A binder for this archaeal HTH-type transcriptional regulator must cover a chemically mixed surface. Greasy side chains lie among charged ones and beside exposed backbone, so burying the hydrophobic parts risks stranding a polar group away from water. The starting design is a minibinder of 81 residues that meets this surface with two helices.

Target sequence: MKMESIESEFTKFCITSGKGYGLDSLSSKLFSIIYLESSEIALDQLAKITGYSLASVSNKMRLLESFGMVQRIKKPGSKKVFYYMEKDVIKLTKMHFEKIIQAEIEPAKQMMPELITKFKTKKLNKKDKTKLGIIKNYYKQMLGVEEIMIDMIQKLDKLK

Starting binder: NEAELRRLRRAIRRAQRAAQRYFQEADRLQDQLGRAERRGGKGSKKRVRQLSPKLKAANRAARWSKTLFLVLQYLYFEKKQ

The two are predicted to dock like this:
Amino acid sequence: MKMESIESEFTKFCITSGKGYGLDSLSSKLFSIIYLESSEIALDQLAKITGYSLASVSNKMRLLESFGMVQRIKKPGSKKVFYYMEKDVIKLTKMHFEKIIQAEIEPAKQMMPELITKFKTKKLNKKDKTKLGIIKNYYKQMLGVEEIMIDMIQKLDKLK
Amino acid sequence: NEAELRRLRRAIRRAQRAAQRYFQEADRLQDQLGRAERRGGKGSKKRVRQLSPKLKAANRAARWSKTLFLVLQYLYFEKKQ
């Protein structure tokens, strides 16, 4: 009788949970392997462990990296690509919010007020007035979301 | 207020479905981009230039949808207390 390993059971949990986030089985399996790994792991080792092609694993890891779920690590003197995952779920959540603020909200703050002001001084037909209103509301809601995220970050800091 | 909690639950479900859809689109585009990069050549470089902004847009939409999902869940549980 073959006994279930810790790794096997965690992978099953990650695959089931990952469906709710839109992750396929390979992405969820990669997540589970990297999360249980105490140090960074090479891309080719991930392909070996999963039995998937290097190309397939590479594509999934780039996707996970773009979402802030894993960190790509370059080592001096090595051509190998390594990946690491932060184990602290609280820190991962904060990193996600900080990435959204830096990547989406801060650029909007640099651009949207000037755009709105520029068209406020112009004669606009009804259609363009409506579009400007939609843009203004979008910016207002974005700032509201940021305010809530900052509150959430502060509360997450208290969990430790 | 039960009506507000129902509105939040609906918004949460919409944000989750949006995040799933955009993540799956990003996944598809990442796969296409990787295949194009591996092929090489002049046509491949043109394809990569066409795919990159689409992939970036899908990634942004997925990350924003996930953020809304988390924020709305937070608001829901704050109100439910």

All structures and binding effects here are inferred by computation, not observed. Each candidate is compared with the parent sequence, the best design up to that point. Replacements are always in the binder, and three-letter names refer to the target unless marked otherwise.

## Candidate 1: position 16

We begin with glutamine 16 to lysine, in the first helix, where the glutamine only grazes Gly20. The replacement is predicted to leave the binder about as potent as the parent sequence. Lysine grazes the same glycine, so this position probably offers little to gain or lose. Farther off, binder Asp31 loses its hydrogen bond to Asn59 without apparent cost.

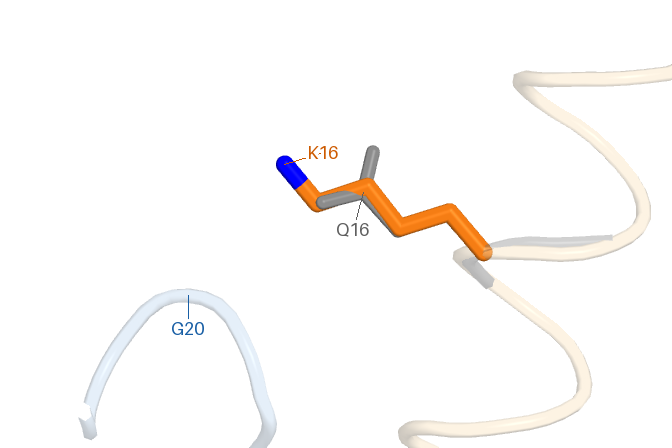
Glutamine 16 to lysine near Gly20, with the old side chain gray, the new one orange and target residues blue. Each close-up shows one of several predicted models, with close polar atoms joined by dashes; a bond that most other predictions lack is treated as absent in the text.

## Candidate 2: position 31

Aspartate 31 to leucine changes the first-helix residue that hydrogen-bonds to Asn59. Computed binding is about the same. Leucine cannot make that bond and hardly reaches the asparagine. The bond seems to be worth little, perhaps because water serves both partners equally well.

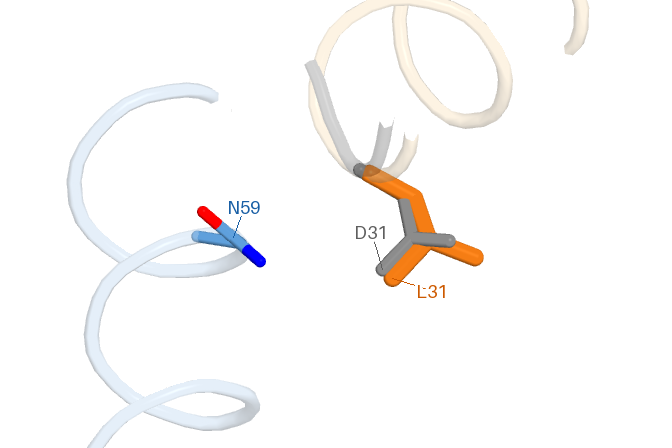
Aspartate 31 to leucine beside Asn59.

## Candidate 3: position 23

Phenylalanine 23 to tyrosine adds a hydroxyl to a first-helix ring lying against Gly22, Leu23, Leu63 and Phe67. The predicted complex is no better or worse for it. Tyrosine keeps that packing and hydrogen-bonds to Ser27, which may just repay the cost of taking the hydroxyl out of water.

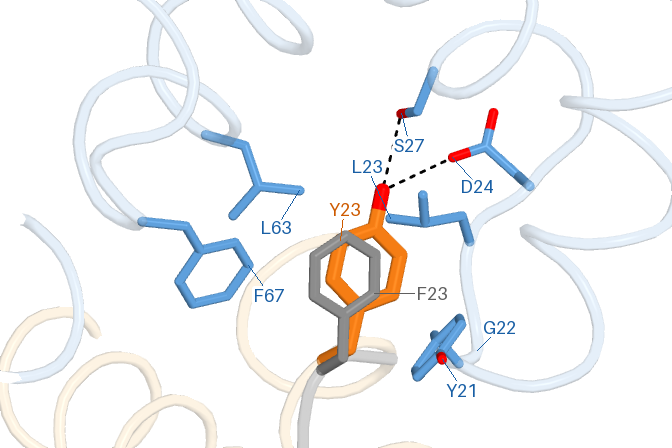
Phenylalanine 23 to tyrosine among Gly22, Leu23, Ser27, Leu63 and Phe67.

## Candidate 4: position 20

Next is glutamine 20 to lysine. This first-helix glutamine lies along Gly20, Tyr21 and Gly22 and hydrogen-bonds to the Gly20 backbone. With lysine in place, predicted affinity is higher, and the replacement joins the parent sequence.

Lysine still packs against Tyr21 and Gly22, but the backbone bond is gone, as is the bond from binder Asp31 to Asn59. Its long aliphatic stem may suit this stretch while the charge stays solvated, though the contacts themselves do not explain the gain.

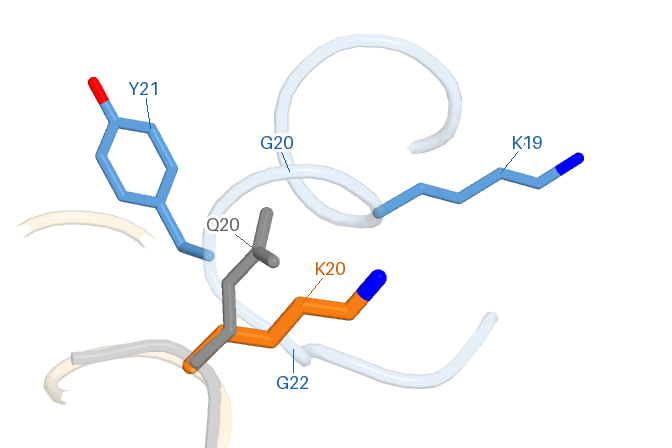
Glutamine 20 to lysine alongside Lys19, Gly20, Tyr21 and Gly22.

## Candidate 5: position 64

In the second helix, tryptophan 64 to methionine replaces a ring that rests on Ile100, Ile105 and Met142. The computed effect is negligible, and tryptophan stays. Methionine keeps Ile100 and touches Glu104, giving up the other hydrophobic partners. A flexible nonpolar chain apparently covers enough of this patch.

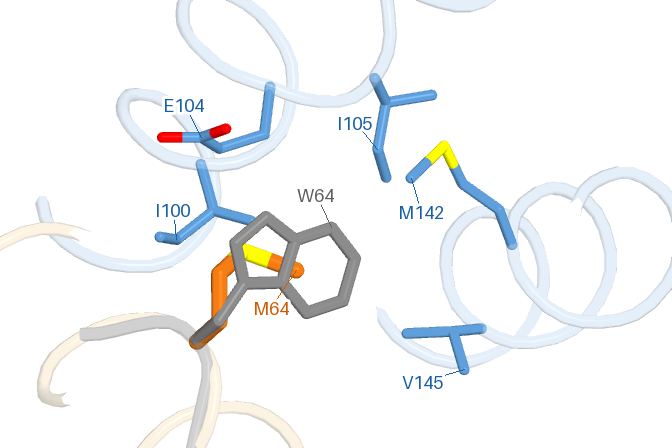
Tryptophan 64 to methionine near Ile100, Glu104, Ile105 and Met142.

## Candidate 6: positions 30, 31, 60 and 62

This candidate combines glutamine 30 to aspartate, aspartate 31 to leucine, arginine 60 to histidine and alanine 62 to tyrosine. In the parent, the glutamine packs against Asn59 and Arg62, and the aspartate brushes Asn59. On the second helix, the arginine pairs with Glu104 and the alanine touches Phe67.

The variant is predicted to be a worse binder than the parent sequence. The new aspartate forms a salt bridge with Arg62, leucine brushes Asn59, and histidine touches Glu104 without a salt bridge. Tyrosine contacts Phe67 and Met69 and bonds to the Tyr21 backbone, while the first helix loses contacts with Tyr21, Gly22 and Ala55. The bulky ring may displace that helix, or the lost Glu104 pairing may matter, but neither is tested alone.

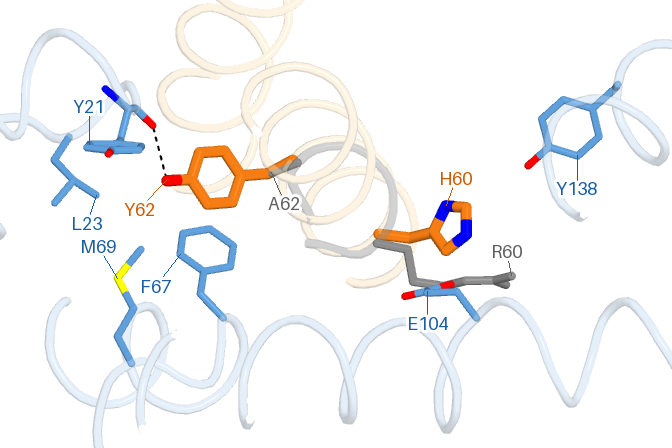
Alanine 62 to tyrosine and arginine 60 to histidine, with Tyr21, Phe67, Met69 and Glu104.

## Candidate 7: position 75

Leucine 75 to lysine falls late in the second helix, where leucine leans on Ile148. It should leave the binder about equally potent, according to the prediction. Lysine also packs against Ile148, presumably using its methylenes and leaving its amino group in water.

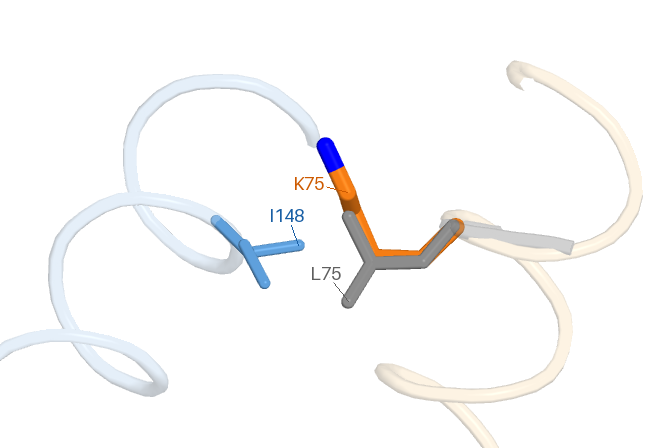
Leucine 75 to lysine beside Ile148.

## Candidate 8: positions 20, 23, 33 and 75

Here lysine 20 to valine and leucine 33 to serine accompany phenylalanine 23 to tyrosine and leucine 75 to lysine. The parent's lysine touches Tyr21 and Gly22, its leucine 33 skims Arg62, its phenylalanine sits against Gly22, Leu23, Leu63 and Phe67, and its leucine 75 meets Ile148.

Modelled binding is weaker. Valine, tyrosine and lysine retain the old packing partners, though tyrosine now lacks the Ser27 bond. Serine makes no lasting contact, and binder Trp64 leaves Ile105. Since the tyrosine and lysine were each tolerated alone, suspicion falls on valine and serine, both poorer helix formers than the residues they replace. That remains an inference.

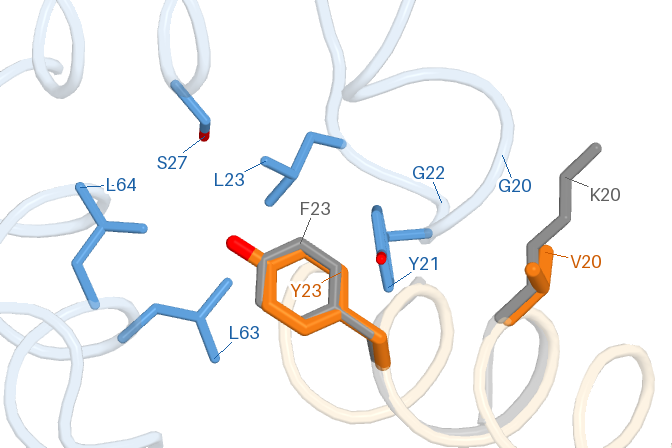
Phenylalanine 23 to tyrosine and lysine 20 to valine, with Tyr21, Gly22, Leu23, Ser27 and Leu63.

## Candidate 9: position 70

Leucine 70 to tyrosine alters the second helix where it packs against Phe97. The predicted consequence for complex formation is a loss. Tyrosine touches both His96 and Phe97, but binder Asn59 loses its hydrogen bond to Ser66. A larger, more polar side chain may fit poorly here and shift the helix.

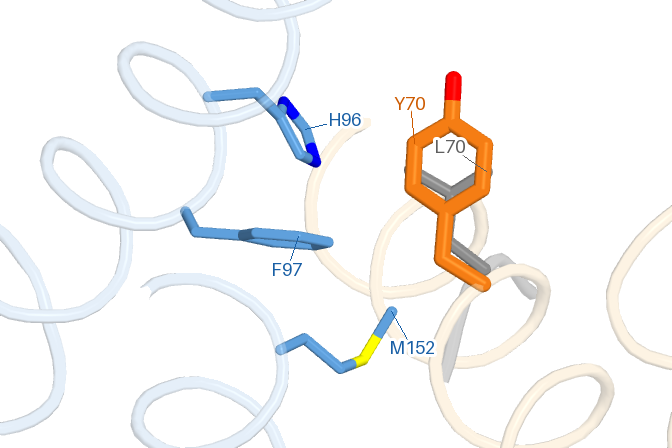
Leucine 70 to tyrosine near His96, Phe97 and Met152.

## Candidate 10: position 74

Tyrosine 74 to asparagine replaces a second-helix ring that lies on Ile148, Met152 and Lys155 and hydrogen-bonds to Asp151 and Lys155. Expected affinity is lower. Asparagine retains only Met152, and a new contact between binder Val71 and Val145 does not compensate. The site seems to need tyrosine's combination of a broad nonpolar face and a distant polar tip.

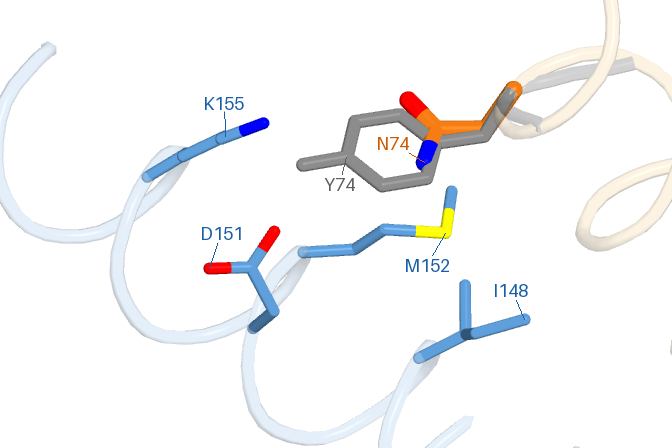
Tyrosine 74 to asparagine among Ile148, Asp151, Met152 and Lys155.

## Candidate 11: position 71

Valine 71 to methionine lengthens a second-helix side chain that touches Ile148. The computed effect on binding is unfavorable. Methionine reaches Val145, Ile148, Met149 and Met152, yet the binder loses its hydrogen bonds to Ser66 from positions 59 and 63, along with the contact between its Trp64 and Ile105. The extra bulk probably props the helix away from its other partners.

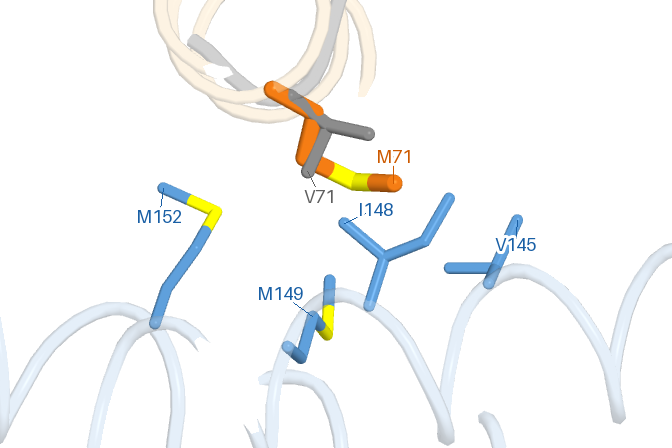
Valine 71 to methionine among Val145, Ile148, Met149 and Met152.

## Candidate 12: position 63

Arginine 63 to glutamine changes a second-helix residue that packs against Phe67, bonds to the Ser66 backbone and sits close to Lys99. This variant is predicted to bind better than the parent sequence and takes its place. Glutamine keeps both the packing and the backbone bond without bringing a positive charge up to Lys99. Relief of that repulsion is the likeliest explanation.

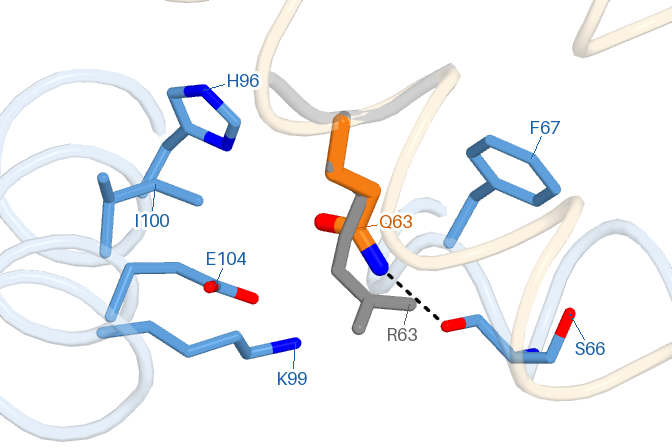
Arginine 63 to glutamine near Ser66, Phe67 and Lys99.

## Candidate 13: positions 27, 59, 62 and 66

Aspartate 27 to serine comes with asparagine 59 to valine, alanine 62 to serine and lysine 66 to phenylalanine. The aspartate touches Leu63 and pairs with Lys60, but also lies near the like charge of Asp24. The binder's asparagine bonds to Ser66, both it and the alanine touch Phe67, and the lysine rests on His96.

Together these replacements are predicted to make the binder more potent, and all are carried forward. Serine 27 only skims Lys60 and Leu63, while binder Asp31 takes over the Lys60 salt bridge and, along with binder Gln30, bonds to Asn59. Valine packs against Ser66 and Phe67, serine 62 stays on Phe67, and phenylalanine meets Tyr21. Binder Gln63 loses its Ser66 bond. Less repulsion and more nonpolar packing could both help, but the credit cannot be divided.

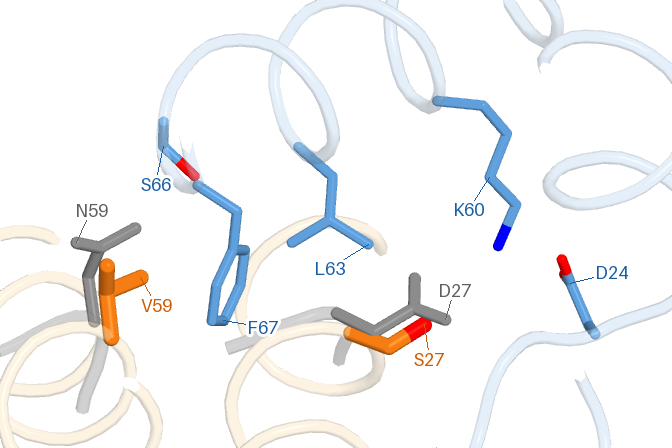
Asparagine 59 to valine and aspartate 27 to serine, with Asp24, Lys60, Leu63, Ser66 and Phe67.

## Candidate 14: positions 26, 60, 66 and 75

The replacements are alanine 26 to tyrosine, arginine 60 to lysine, phenylalanine 66 to asparagine and leucine 75 to alanine. The old residues contact Phe67, Glu104, Tyr21 and Ile148, respectively.

Predicted binding is much weaker. Lysine preserves the Glu104 salt bridge, but asparagine leaves Tyr21 and merely brushes His96, and alanine scarcely reaches Ile148. Tyrosine packs against Leu63, Ser66 and Phe67 and bonds to Ser66, while binder Gln24 and Gln30 lose packing. Crowding at position 26 and lost hydrophobic cover at 66 and 75 are all plausible causes.

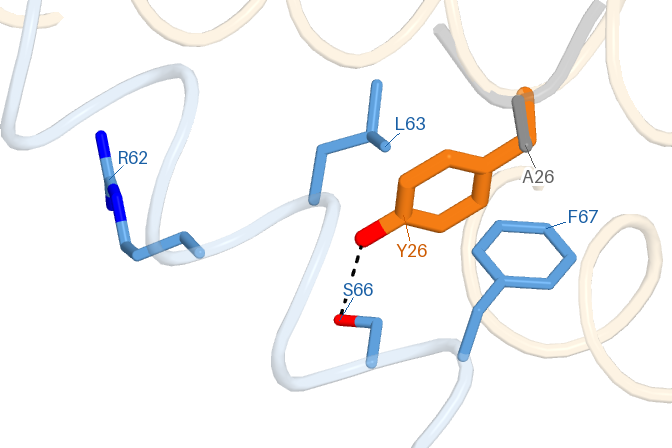
Alanine 26 to tyrosine near Arg62, Leu63, Ser66 and Phe67.

## Candidate 15: positions 20, 23, 26 and 60

This candidate has lysine 20 to aspartate, phenylalanine 23 to glutamate, alanine 26 to leucine and arginine 60 to lysine. The parent's lysine lies on Tyr21 and Gly22, its phenylalanine on Gly22, Leu23, Leu63 and Phe67, and its alanine on Phe67. Its arginine pairs with Glu104.

The prediction is a large loss in complex formation. No reliable binding arrangement emerges, so new contacts cannot be described. A carboxylate in the phenylalanine's hydrophobic seat is an obvious suspect, particularly with Asp24 nearby, but the other replacements may contribute.

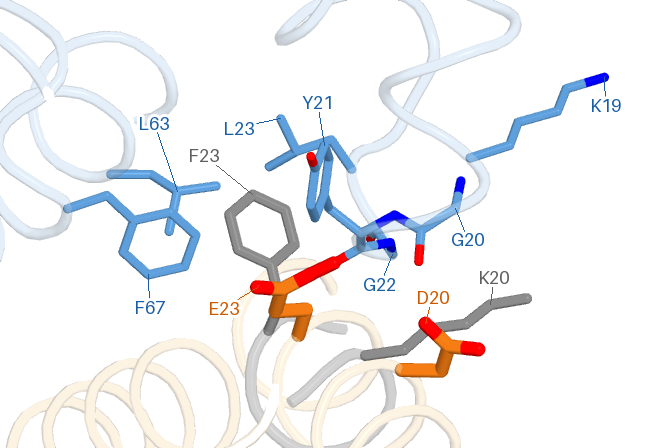
Phenylalanine 23 to glutamate and lysine 20 to aspartate, with Tyr21, Gly22, Leu23, Leu63 and Phe67.

## Candidate 16: positions 30, 33, 60 and 70

Glutamine 30 to methionine is joined by leucine 33 to aspartate, arginine 60 to phenylalanine and leucine 70 to glutamate. The glutamine bonds to Asn59 and packs against it and Leu63. Leucine 33 skims Arg62, the arginine pairs with Glu104, and leucine 70 rests on Phe97.

Computed affinity is far lower. Methionine packs against Arg62 and Leu63, but the Asn59 bonds from positions 30 and 31 disappear. Aspartate gains a salt bridge with Arg62 as binder Glu37 loses its own. Phenylalanine hardly touches Glu104, and glutamate only grazes His96 and Phe97. Mismatched polarity at positions 60 and 70 may account for much of the loss, though neither is isolated.

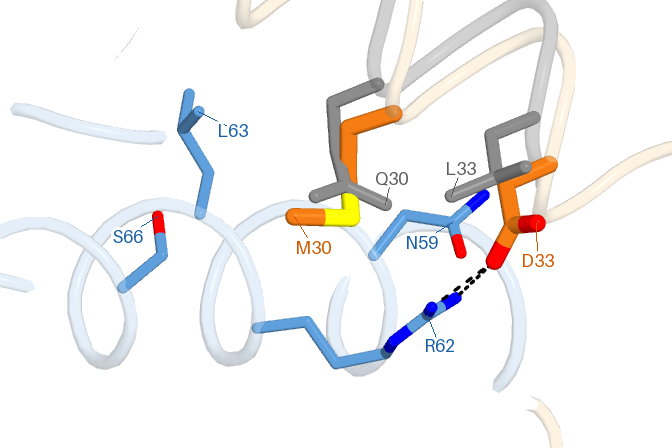
Glutamine 30 to methionine and leucine 33 to aspartate, with Asn59, Arg62, Leu63 and Ser66.

## Candidate 17: position 78

Glutamate 78 to glutamine removes a charge near the end of the second helix, where the parent now makes only glancing contact with Lys155. The predicted effect is essentially nil, so glutamate stays. Glutamine brushes Asp151 and Lys155, suggesting that the charge contributes little at this edge. The Asn59 bonds from positions 30 and 31 lapse without evident penalty.

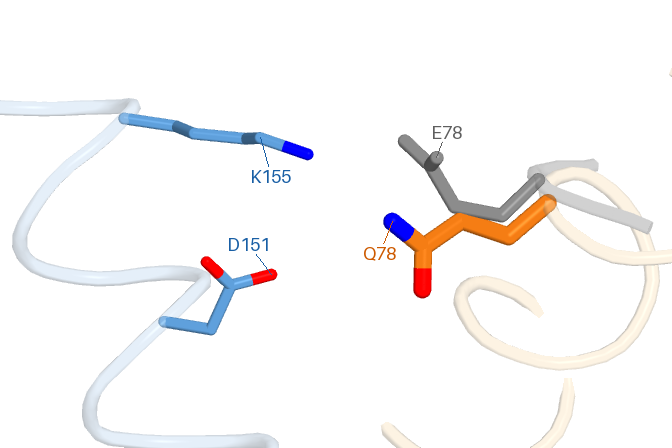
Glutamate 78 to glutamine near Asp151 and Lys155.

## What the target wants

The best design is candidate 13, which has a confidently modelled interface and is predicted to bind far better than the start. It carries glutamine 20 to lysine, aspartate 27 to serine, asparagine 59 to valine, alanine 62 to serine, arginine 63 to glutamine and lysine 66 to phenylalanine.

Final binder: NEAELRRLRRAIRRAQRAAKRYFQEASRLQDQLGRAERRGGKGSKKRVRQLSPKLKAAVRASQWSFTLFLVLQYLYFEKKQ

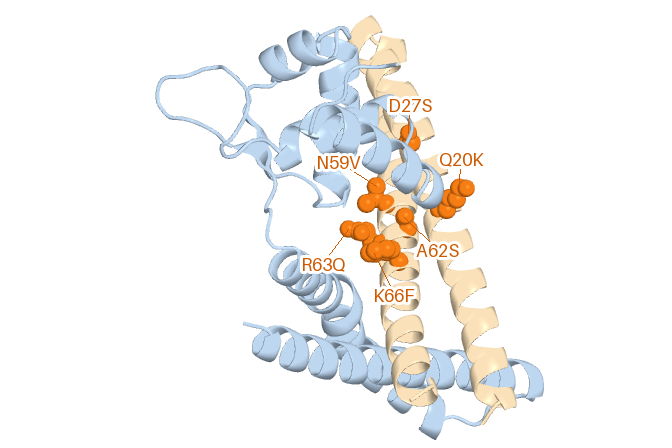
The final complex, with the target pale blue, the binder pale orange and side chains that differ from the start as orange spheres.

On the binder's first helix, the predictions favor an aromatic ring at position 23 against Leu23, Leu63 and Phe67, with lysine at 20 along Tyr21 and Gly22. On the second, they favor neutral glutamine at 63, leucine at 70 against Phe97, compact valine at 71, and tyrosine at 74 spanning Ile148 to Lys155. Binder Thr67, never varied, sits between these regions and bonds to His96.

Evidence from combined replacements is less certain. It favors a small residue at 26, a neutral one at 27, nonpolar side chains at 59 and 66, and a positive charge at 60 facing Glu104. Positions 16, 31, 64, 75 and 78 each tolerate the single replacement tried.

The predictions argue against like charges near Lys99 and perhaps Asp24, against carboxylates on the hydrophobic patches, and against extra bulk at 70 and 71. A larger side chain can touch more of this target while costing the helix its contacts elsewhere.